Substitutions in a nanobody against a DUF2283 protein

The target is a DUF2283 domain-containing protein from the Microgenomates group: MARVKYRYDQEDDVLMVFLGKGKIDDAQQSGNIISHLSAKGELLLLEILNASKFLKETSEVFPKEVKQQALAS

The starting nanobody, numbered sequentially along its chain, is: EVQLVESGGGLVQAGGSLRLSCAASGSITDLNLLRWYRQAPGKQRELVASIASERSIIYVDSVKGRFTISRDNAENTLYLQMNSLKPEDTAVYYCWDLDVGGDYDDYWGQGTQVTVSS

Backbone model:
Amino acid sequence: MARVKYRYDQEDDVLMVFLGKGKIDDAQQSGNIISHLSAKGELLLLEILNASKFLKETSEVFPKEVKQQALAS
Amino acid sequence: EVQLVESGGGLVQAGGSLRLSCAASGSITDLNLLRWYRQAPGKQRELVASIASERSIIYVDSVKGRFTISRDNAENTLYLQMNSLKPEDTAVYYCWDLDVGGDYDDYWGQGTQVTVSS
């Protein structure tokens, strides 16, 4: 089981969510979200643009400590 | 550790073309996510194009149809073909590499200046 790793880039306001390792075969963008998928359809990397606004609007779905750390920036 | 060196920038008139190259000191494989970013004076850095594979290519809307990102893993090189250049494309262009197969280390190049005159 892979650990989920987060990287927030304060300069660009992008949250990167590293969900798995491997070869990226596909990338799709829907609004402020870019999803990177393996050939088998596994989500490997998720990027959330304008992350501070996104987390404010969807904060109920994330753990409180994560939301507080990201929104406090 | 990977070092990235951009080249191919310069002064060009509007409507012209340039091809940028980004040479990596280490291996670039199908486990690397590669991008071009650009930063104009006084502006925030912005994504221009992103590639992981032939089916994993993204462009910002302002360059779609004019710019083409590509990679050559055998030569450890990332390219950006820029056609129909506009003065608004004037910026320092940066190469970026993310190792999605390792510890998710990322690396930035030092940048190459592109200046498009009217």
């Amino acid at each position: 089981m892979a650990r989920v790793k987060y990287r927030y880039d304060q300069e660009d306001d992008v949250l990167m969510v590293f969900l798995g390792k491997g070869k990226i075969d596909d990338a799709q963008q829907s609004g402020n979200i870019i999803s990177h998928l393996s050939a088998k359809g596994e989500l490997l990397l998720l990027e959330i643009l304008n992350a501070s606004k996104f987390l404010k609007e969807t904060s109920e779905v994330f753990p409180k400590e994560v939301k507080q750390q990201a929104l406090a920036s | 550790e990977v070092q990235l060196v951009e080249s191919g920038g310069g002064l060009v008139q509007a409507g012209g073309s340039l091809r940028l190259s980004c040479a990596a000191s280490g291996s670039i494989t199908d486990l690397n996510l590669l991008r071009w970013y650009r930063q104009a004076p006084g502006k925030q850095r912005e994504l221009v194009a992103s590639i992981a594979s032939e089916r994993s290519i993204i462009y910002v809307d302002s360059v779609k149809g004019r710019f083409t990102i590509s990679r050559d893993n055998a030569e450890n090189t990332l390219y950006l073909q820029m056609n129909s250049l506009k003065p608004e494309d004037t910026a320092v262009y940066y190469c970026w590499d993310l190792d999605v197969g390792g510890d998710y280390d990322d690396y930035w190049g030092q940048g190459t200046q592109v200046t498009v005159s009217s």

Every structure and every verdict on binding here comes from computation, not experiment.

1. What does R55K, in CDR2, do to the starting design, our baseline? Predicted affinity is about the same. Arg55 forms a salt bridge with the target's Asp25, whereas lysine keeps the positive charge but only rests against it. That bridge may be dispensable, though a new hydrogen bond from the binder's Arg35 to the target's His36 could compensate. The baseline stays.

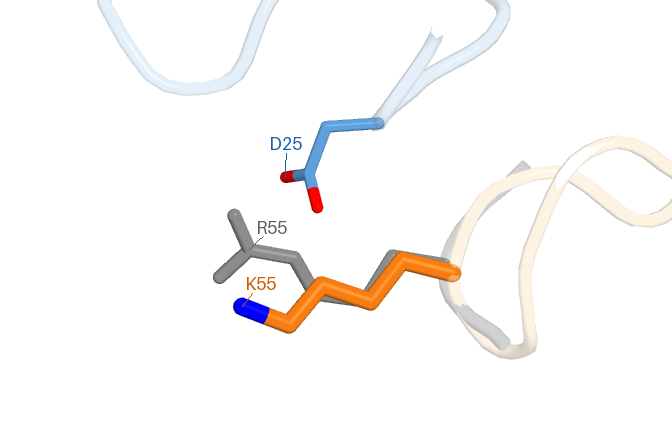
R55K beside Asp25, with the old side chain gray, the new one orange and target residues blue. These views use one predicted model apiece and draw its polar contacts as dashes; a bond that most other predictions lack is treated as absent in the text.

2. How does R55I+L98I fare? Predicted affinity falls. Isoleucine cannot pair with the target's Asp25, and in CDR3 it branches closer to the backbone than Leu98, which lies against the target's Phe18. Either substitution could be responsible, and the variant has no reliable modelled pose to settle the matter.

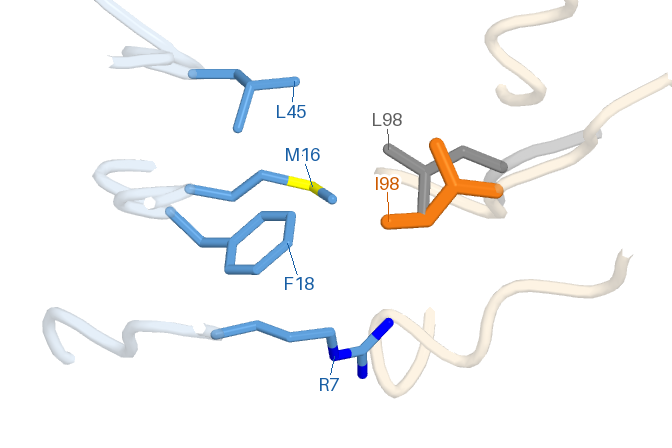
L98I with the target's Arg7, Met16, Phe18 and Leu45.

3. What about L33M+R35I, both in CDR1? This is a predicted loss. In the baseline, Leu33 leans on the target's His36 and Arg35 forms a salt bridge with its Glu47. The new contacts are uncertain, but methionine is more flexible than leucine, and isoleucine may leave the glutamate without a partner.

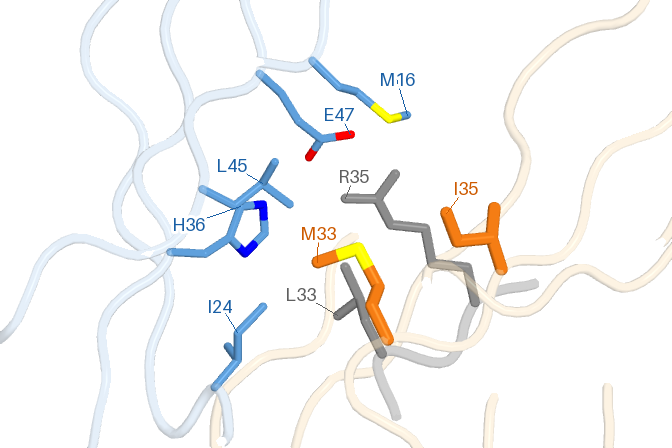
L33M+R35I with the target's Met16, Ile24, His36, Leu45 and Glu47.

4. Where does A52Y+Y104K take us? Predicted affinity is lower, with no dependable pose. Ala52 in CDR2 touches the target's Ile24. Tyr104 in CDR3 lies against the target's Lys5, Phe18 and Lys21 and hydrogen-bonds with Arg7 and Gly20. Tyrosine may crowd the first site, while lysine brings positive charge into the already basic second.

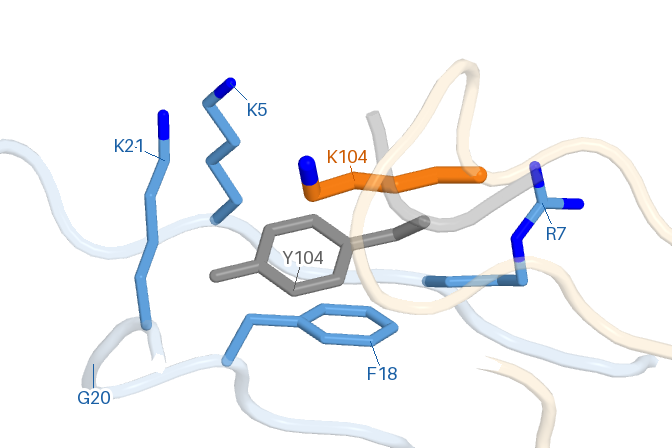
Y104K with the target's Lys5, Arg7, Phe18, Gly20 and Lys21.

5. And A52I by itself? It is predicted to diminish binding. A larger hydrophobic group would seem to suit the target's Ile24, but only if there is room. The pose is unresolved, so we can only infer that branched isoleucine fits poorly where alanine sits.

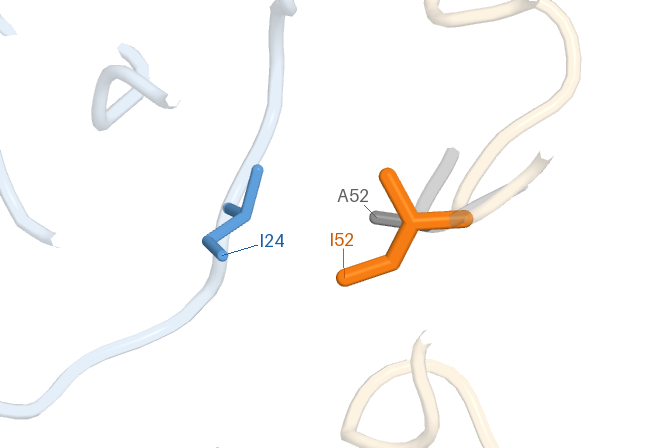
A52I beside the target's Ile24.

6. Does D103T, in CDR3, change anything? Predicted affinity holds steady. Asp103 only grazes the target's Arg7 and Lys21, and threonine makes no lasting contact. Being near positive residues apparently does not make this acid important. The substitution is not kept.

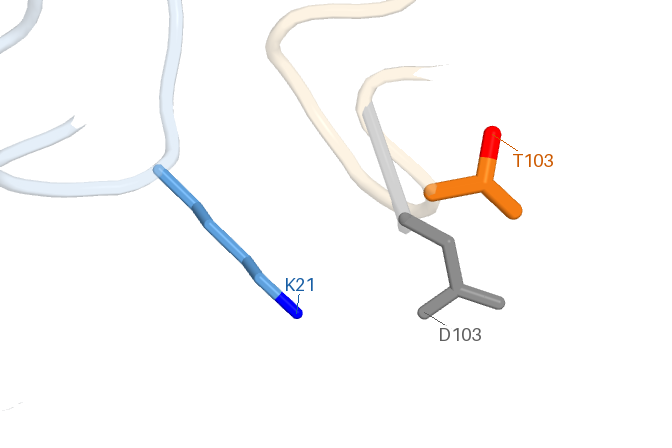
D103T near the target's Lys21.

7. What happens with D30W+L33T in CDR1? Predicted affinity falls. Tryptophan cannot reproduce Asp30's salt bridge with the target's Lys23, and threonine offers less nonpolar surface to its His36 than leucine does. Without a trustworthy pose, we cannot divide the blame.

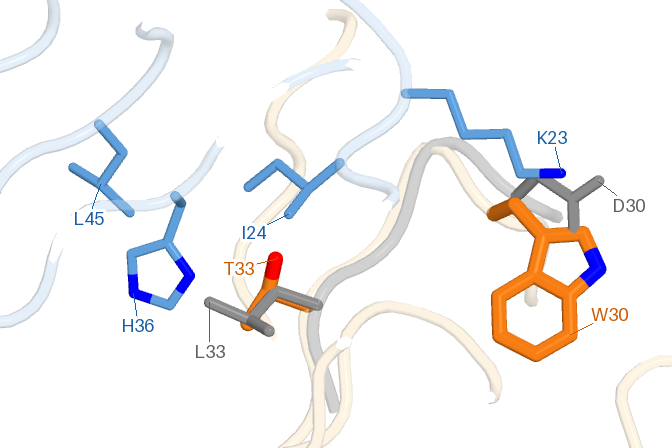
D30W+L33T with the target's Lys23, Ile24, His36 and Leu45.

8. How about L31G+S53T, spanning CDR1 and CDR2? Predicted affinity is essentially unchanged. Leu31's packing on the target's Gly22 and Lys23 gives way to a backbone hydrogen bond with Ile24. Thr53 keeps serine's hydrogen bond to the target's Asp25 backbone and adds packing there. The binder's Asp30 loses its salt bridge, while its Arg45 gains one with the target's Asp9. These exchanges seem to cancel, and the baseline stands.

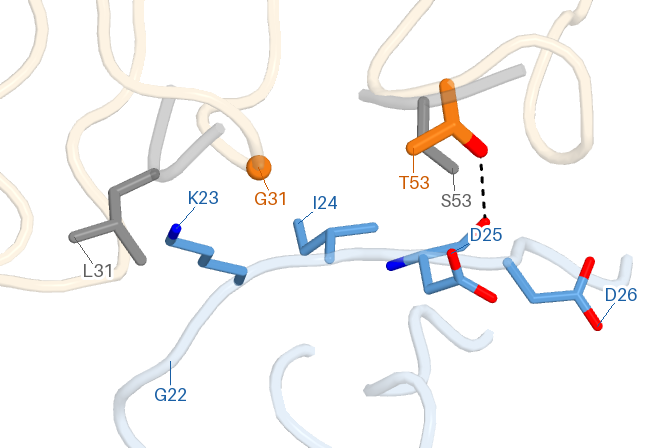
L31G+S53T with the target's Gly22 through Asp26.

9. What does R55D+S56N do in CDR2? It is predicted to diminish binding. Arg55 and Ser56 face the target's Asp25 and Asp26, respectively. The new arrangement is uncertain, but an aspartate could be repelled by this acidic pair, and asparagine needs more space than serine.

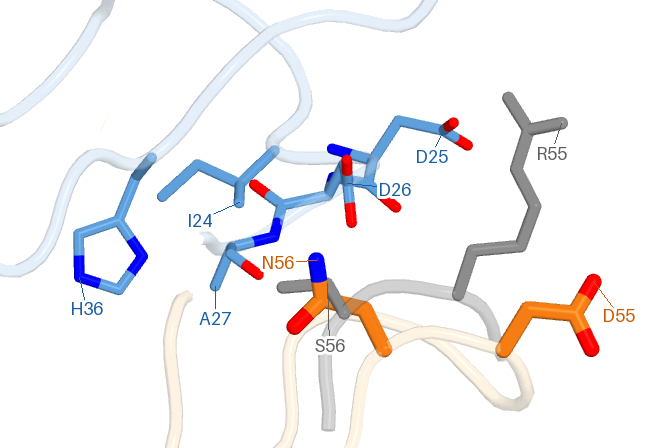
R55D+S56N with the target's Ile24 through Ala27 and His36.

10. What if we make S56R? Predicted affinity is lower. Ser56 sits against the target's Asp26, so a positive charge looks attractive on paper. No convincing pose emerges, however, and arginine's bulk may outweigh any attraction.

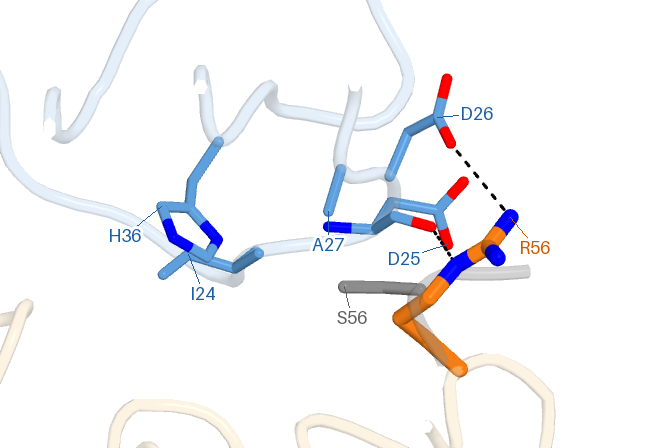
S56R with the target's Ile24 through Ala27 and His36.

11. Does G101A+D106Y, in CDR3, make a difference? Predicted affinity stays level. Position 101 only brushes the target's Lys21 in either form. Tyr106 replaces aspartate's salt bridge to the target's Arg7 with packing on Arg7, Asp9 and Met16 and a hydrogen bond to Asp9. Nearby framework contacts also reshuffle, apparently to no net advantage, and neither substitution is kept.

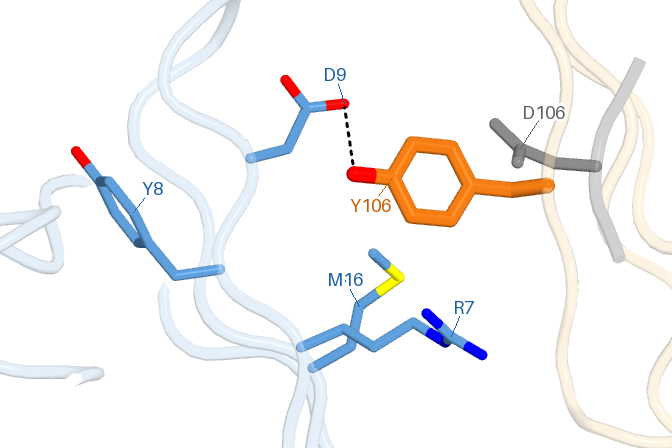
D106Y with the target's Arg7, Tyr8, Asp9 and Met16.

12. What comes of S56G+V100F, spanning CDR2 and CDR3? Predicted affinity rises. Gly56 trades serine's contact with the target's Asp26 for a backbone-to-backbone hydrogen bond with Asp25. Where Val100 reaches only the target's Ile24, phenylalanine also meets Phe18, Leu44, Leu45 and the loop from Gly20 to Gly22. The ring plausibly fills a hydrophobic hollow while glycine lets CDR2 settle, though their contributions cannot be separated. Despite a few lost contacts, including Tyr104's hydrogen bond to the target's Gly20, this variant becomes the baseline.

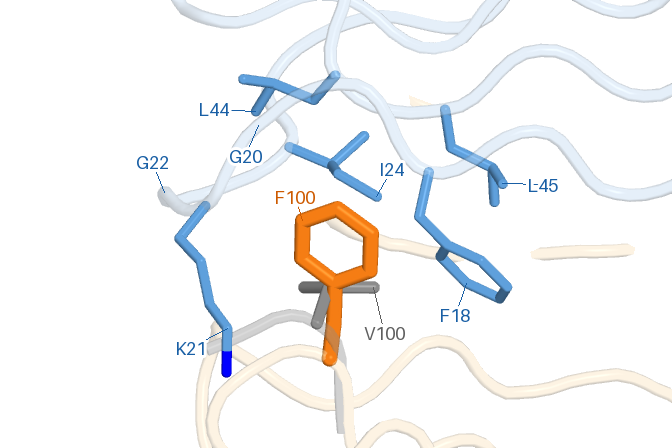
V100F with the target's Phe18, Gly20, Lys21, Gly22, Ile24, Leu44 and Leu45.

13. On this baseline, how does L33E+R55S perform? It brings a predicted loss and no clear pose. Glutamate puts a charge where leucine meets the target's His36, and serine gives up the salt bridge to its Asp25. Since R55K loses that bridge harmlessly, position 33 is a reasonable but unproven suspect.

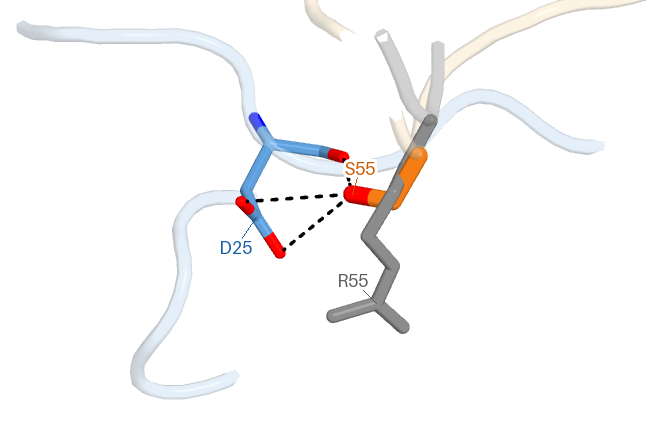
R55S beside the target's Asp25.

14. And R55Y+D106E? Predicted affinity is higher. Tyr55 abandons the salt bridge and only skims the target's Asp25 and Asp26. The longer Glu106 keeps aspartate's bridge to the target's Arg7 but approaches the like-charged Asp9. The binder's Ser53 also loses its hydrogen bond, and Leu98 its contact with the target's Phe18. These contacts do not explain the gain, but both substitutions join the baseline.

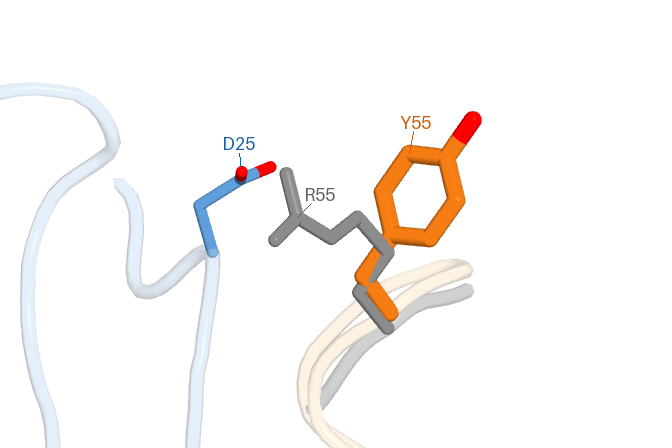
R55Y beside the target's Asp25.

15. What is the effect of A52R+Y104P? Predicted affinity falls sharply, and the pose is undetermined. Arginine places a long, charged chain beside the target's Ile24. Proline removes Tyr104's aromatic packing on the target's Lys5, Phe18 and Lys21, and lacks the backbone NH that may serve the hydrogen bond with Arg7. Both could contribute.

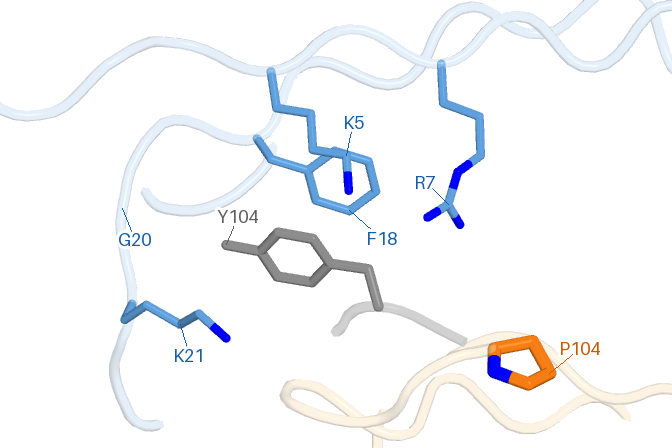
Y104P, laid onto the earlier design's pose, with the target's Lys5, Arg7, Phe18, Gly20 and Lys21.

16. How does L33Q do alone? The predicted loss is large. Leu33 contacts the target's His36, with Ile24 and Leu45 nearby. Although no pose is credible, glutamine's polar amide probably suits these largely nonpolar surroundings poorly. Every variant replacing this leucine has lower predicted affinity, and this one isolates its role.

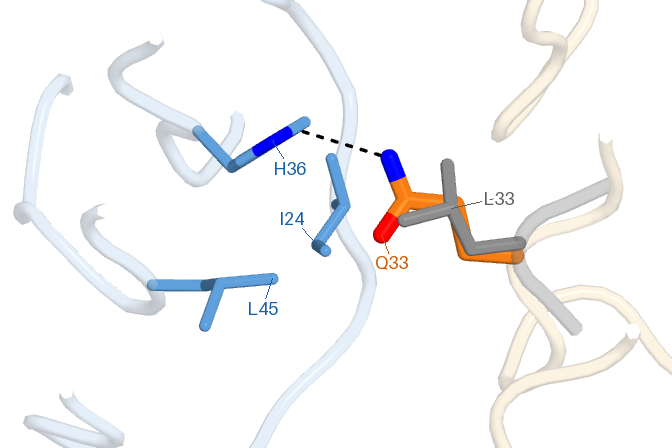
L33Q with the target's Ile24, His36 and Leu45.

17. What does A52P do? It is predicted to boost binding. Proline keeps alanine's contact with the target's Ile24 and adds His36, which the binder's Leu33 no longer touches. The neighbouring Ser53 now packs against the target's Lys23, and Glu54 forms a salt bridge with it. The compact ring may fit and shape CDR2 in a way that isoleucine, tyrosine and arginine cannot. This variant becomes the baseline.

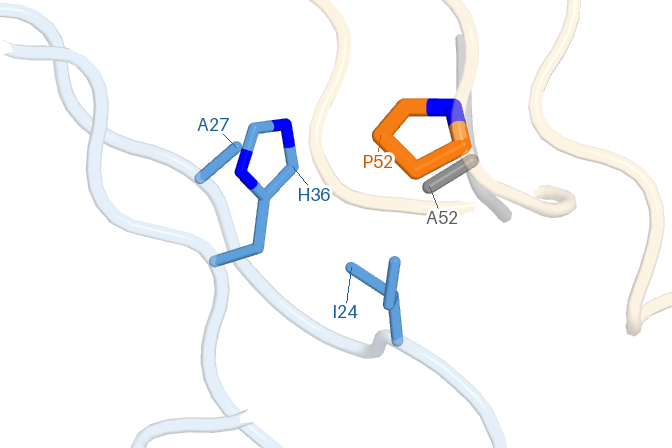
A52P with the target's Ile24, Ala27 and His36.

The best design therefore carries A52P+R55Y+S56G+V100F+D106E. Its predicted affinity is far higher than at the start, and its modelled interface is moderately confident.

Its sequence is: EVQLVESGGGLVQAGGSLRLSCAASGSITDLNLLRWYRQAPGKQRELVASIPSEYGIIYVDSVKGRFTISRDNAENTLYLQMNSLKPEDTAVYYCWDLDFGGDYDEYWGQGTQVTVSS

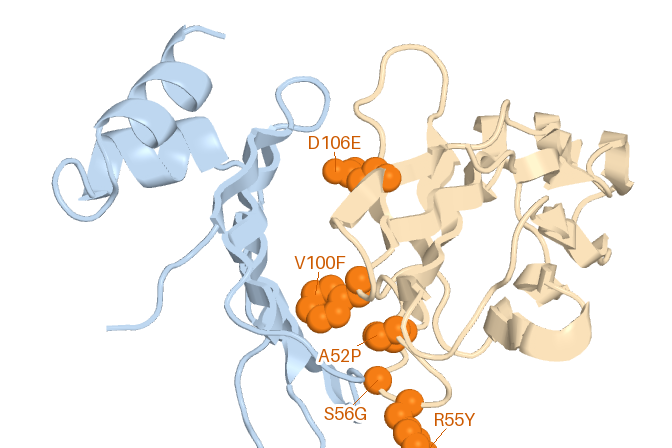
The final complex, with the target pale blue, the binder pale orange and the side chains that differ from the start as orange spheres.

What, then, does this target want? The predictions favor nonpolar packing at the centre. That means an aromatic ring at binder position 100 against the target's Phe18, Ile24, Leu44 and Leu45, a compact proline at 52 against its Ile24 and His36, and leucine retained at 33. Tyr104 covers the target's Lys5, Phe18 and Lys21. Glycine at 56 and tyrosine at 55 suit the acidic edge, although these, like Phe100 and Glu106, succeed only as members of pairs.

Around that centre, the predictions favor complementary charges. The binder's Arg35 meets the target's Glu47, framework Arg45 meets Glu11 and Asp12, Asp30 and Glu54 meet Lys23, and Glu106 meets Arg7. Not every bridge seems essential, since variants lacking those at 30, 55 or 106 can hold their predicted affinity. The predictions argue against polar residues at 33, branched or long side chains at 52 and bulk at 56, and, less certainly, against replacing Tyr104 or Arg35 or placing an acid at 55.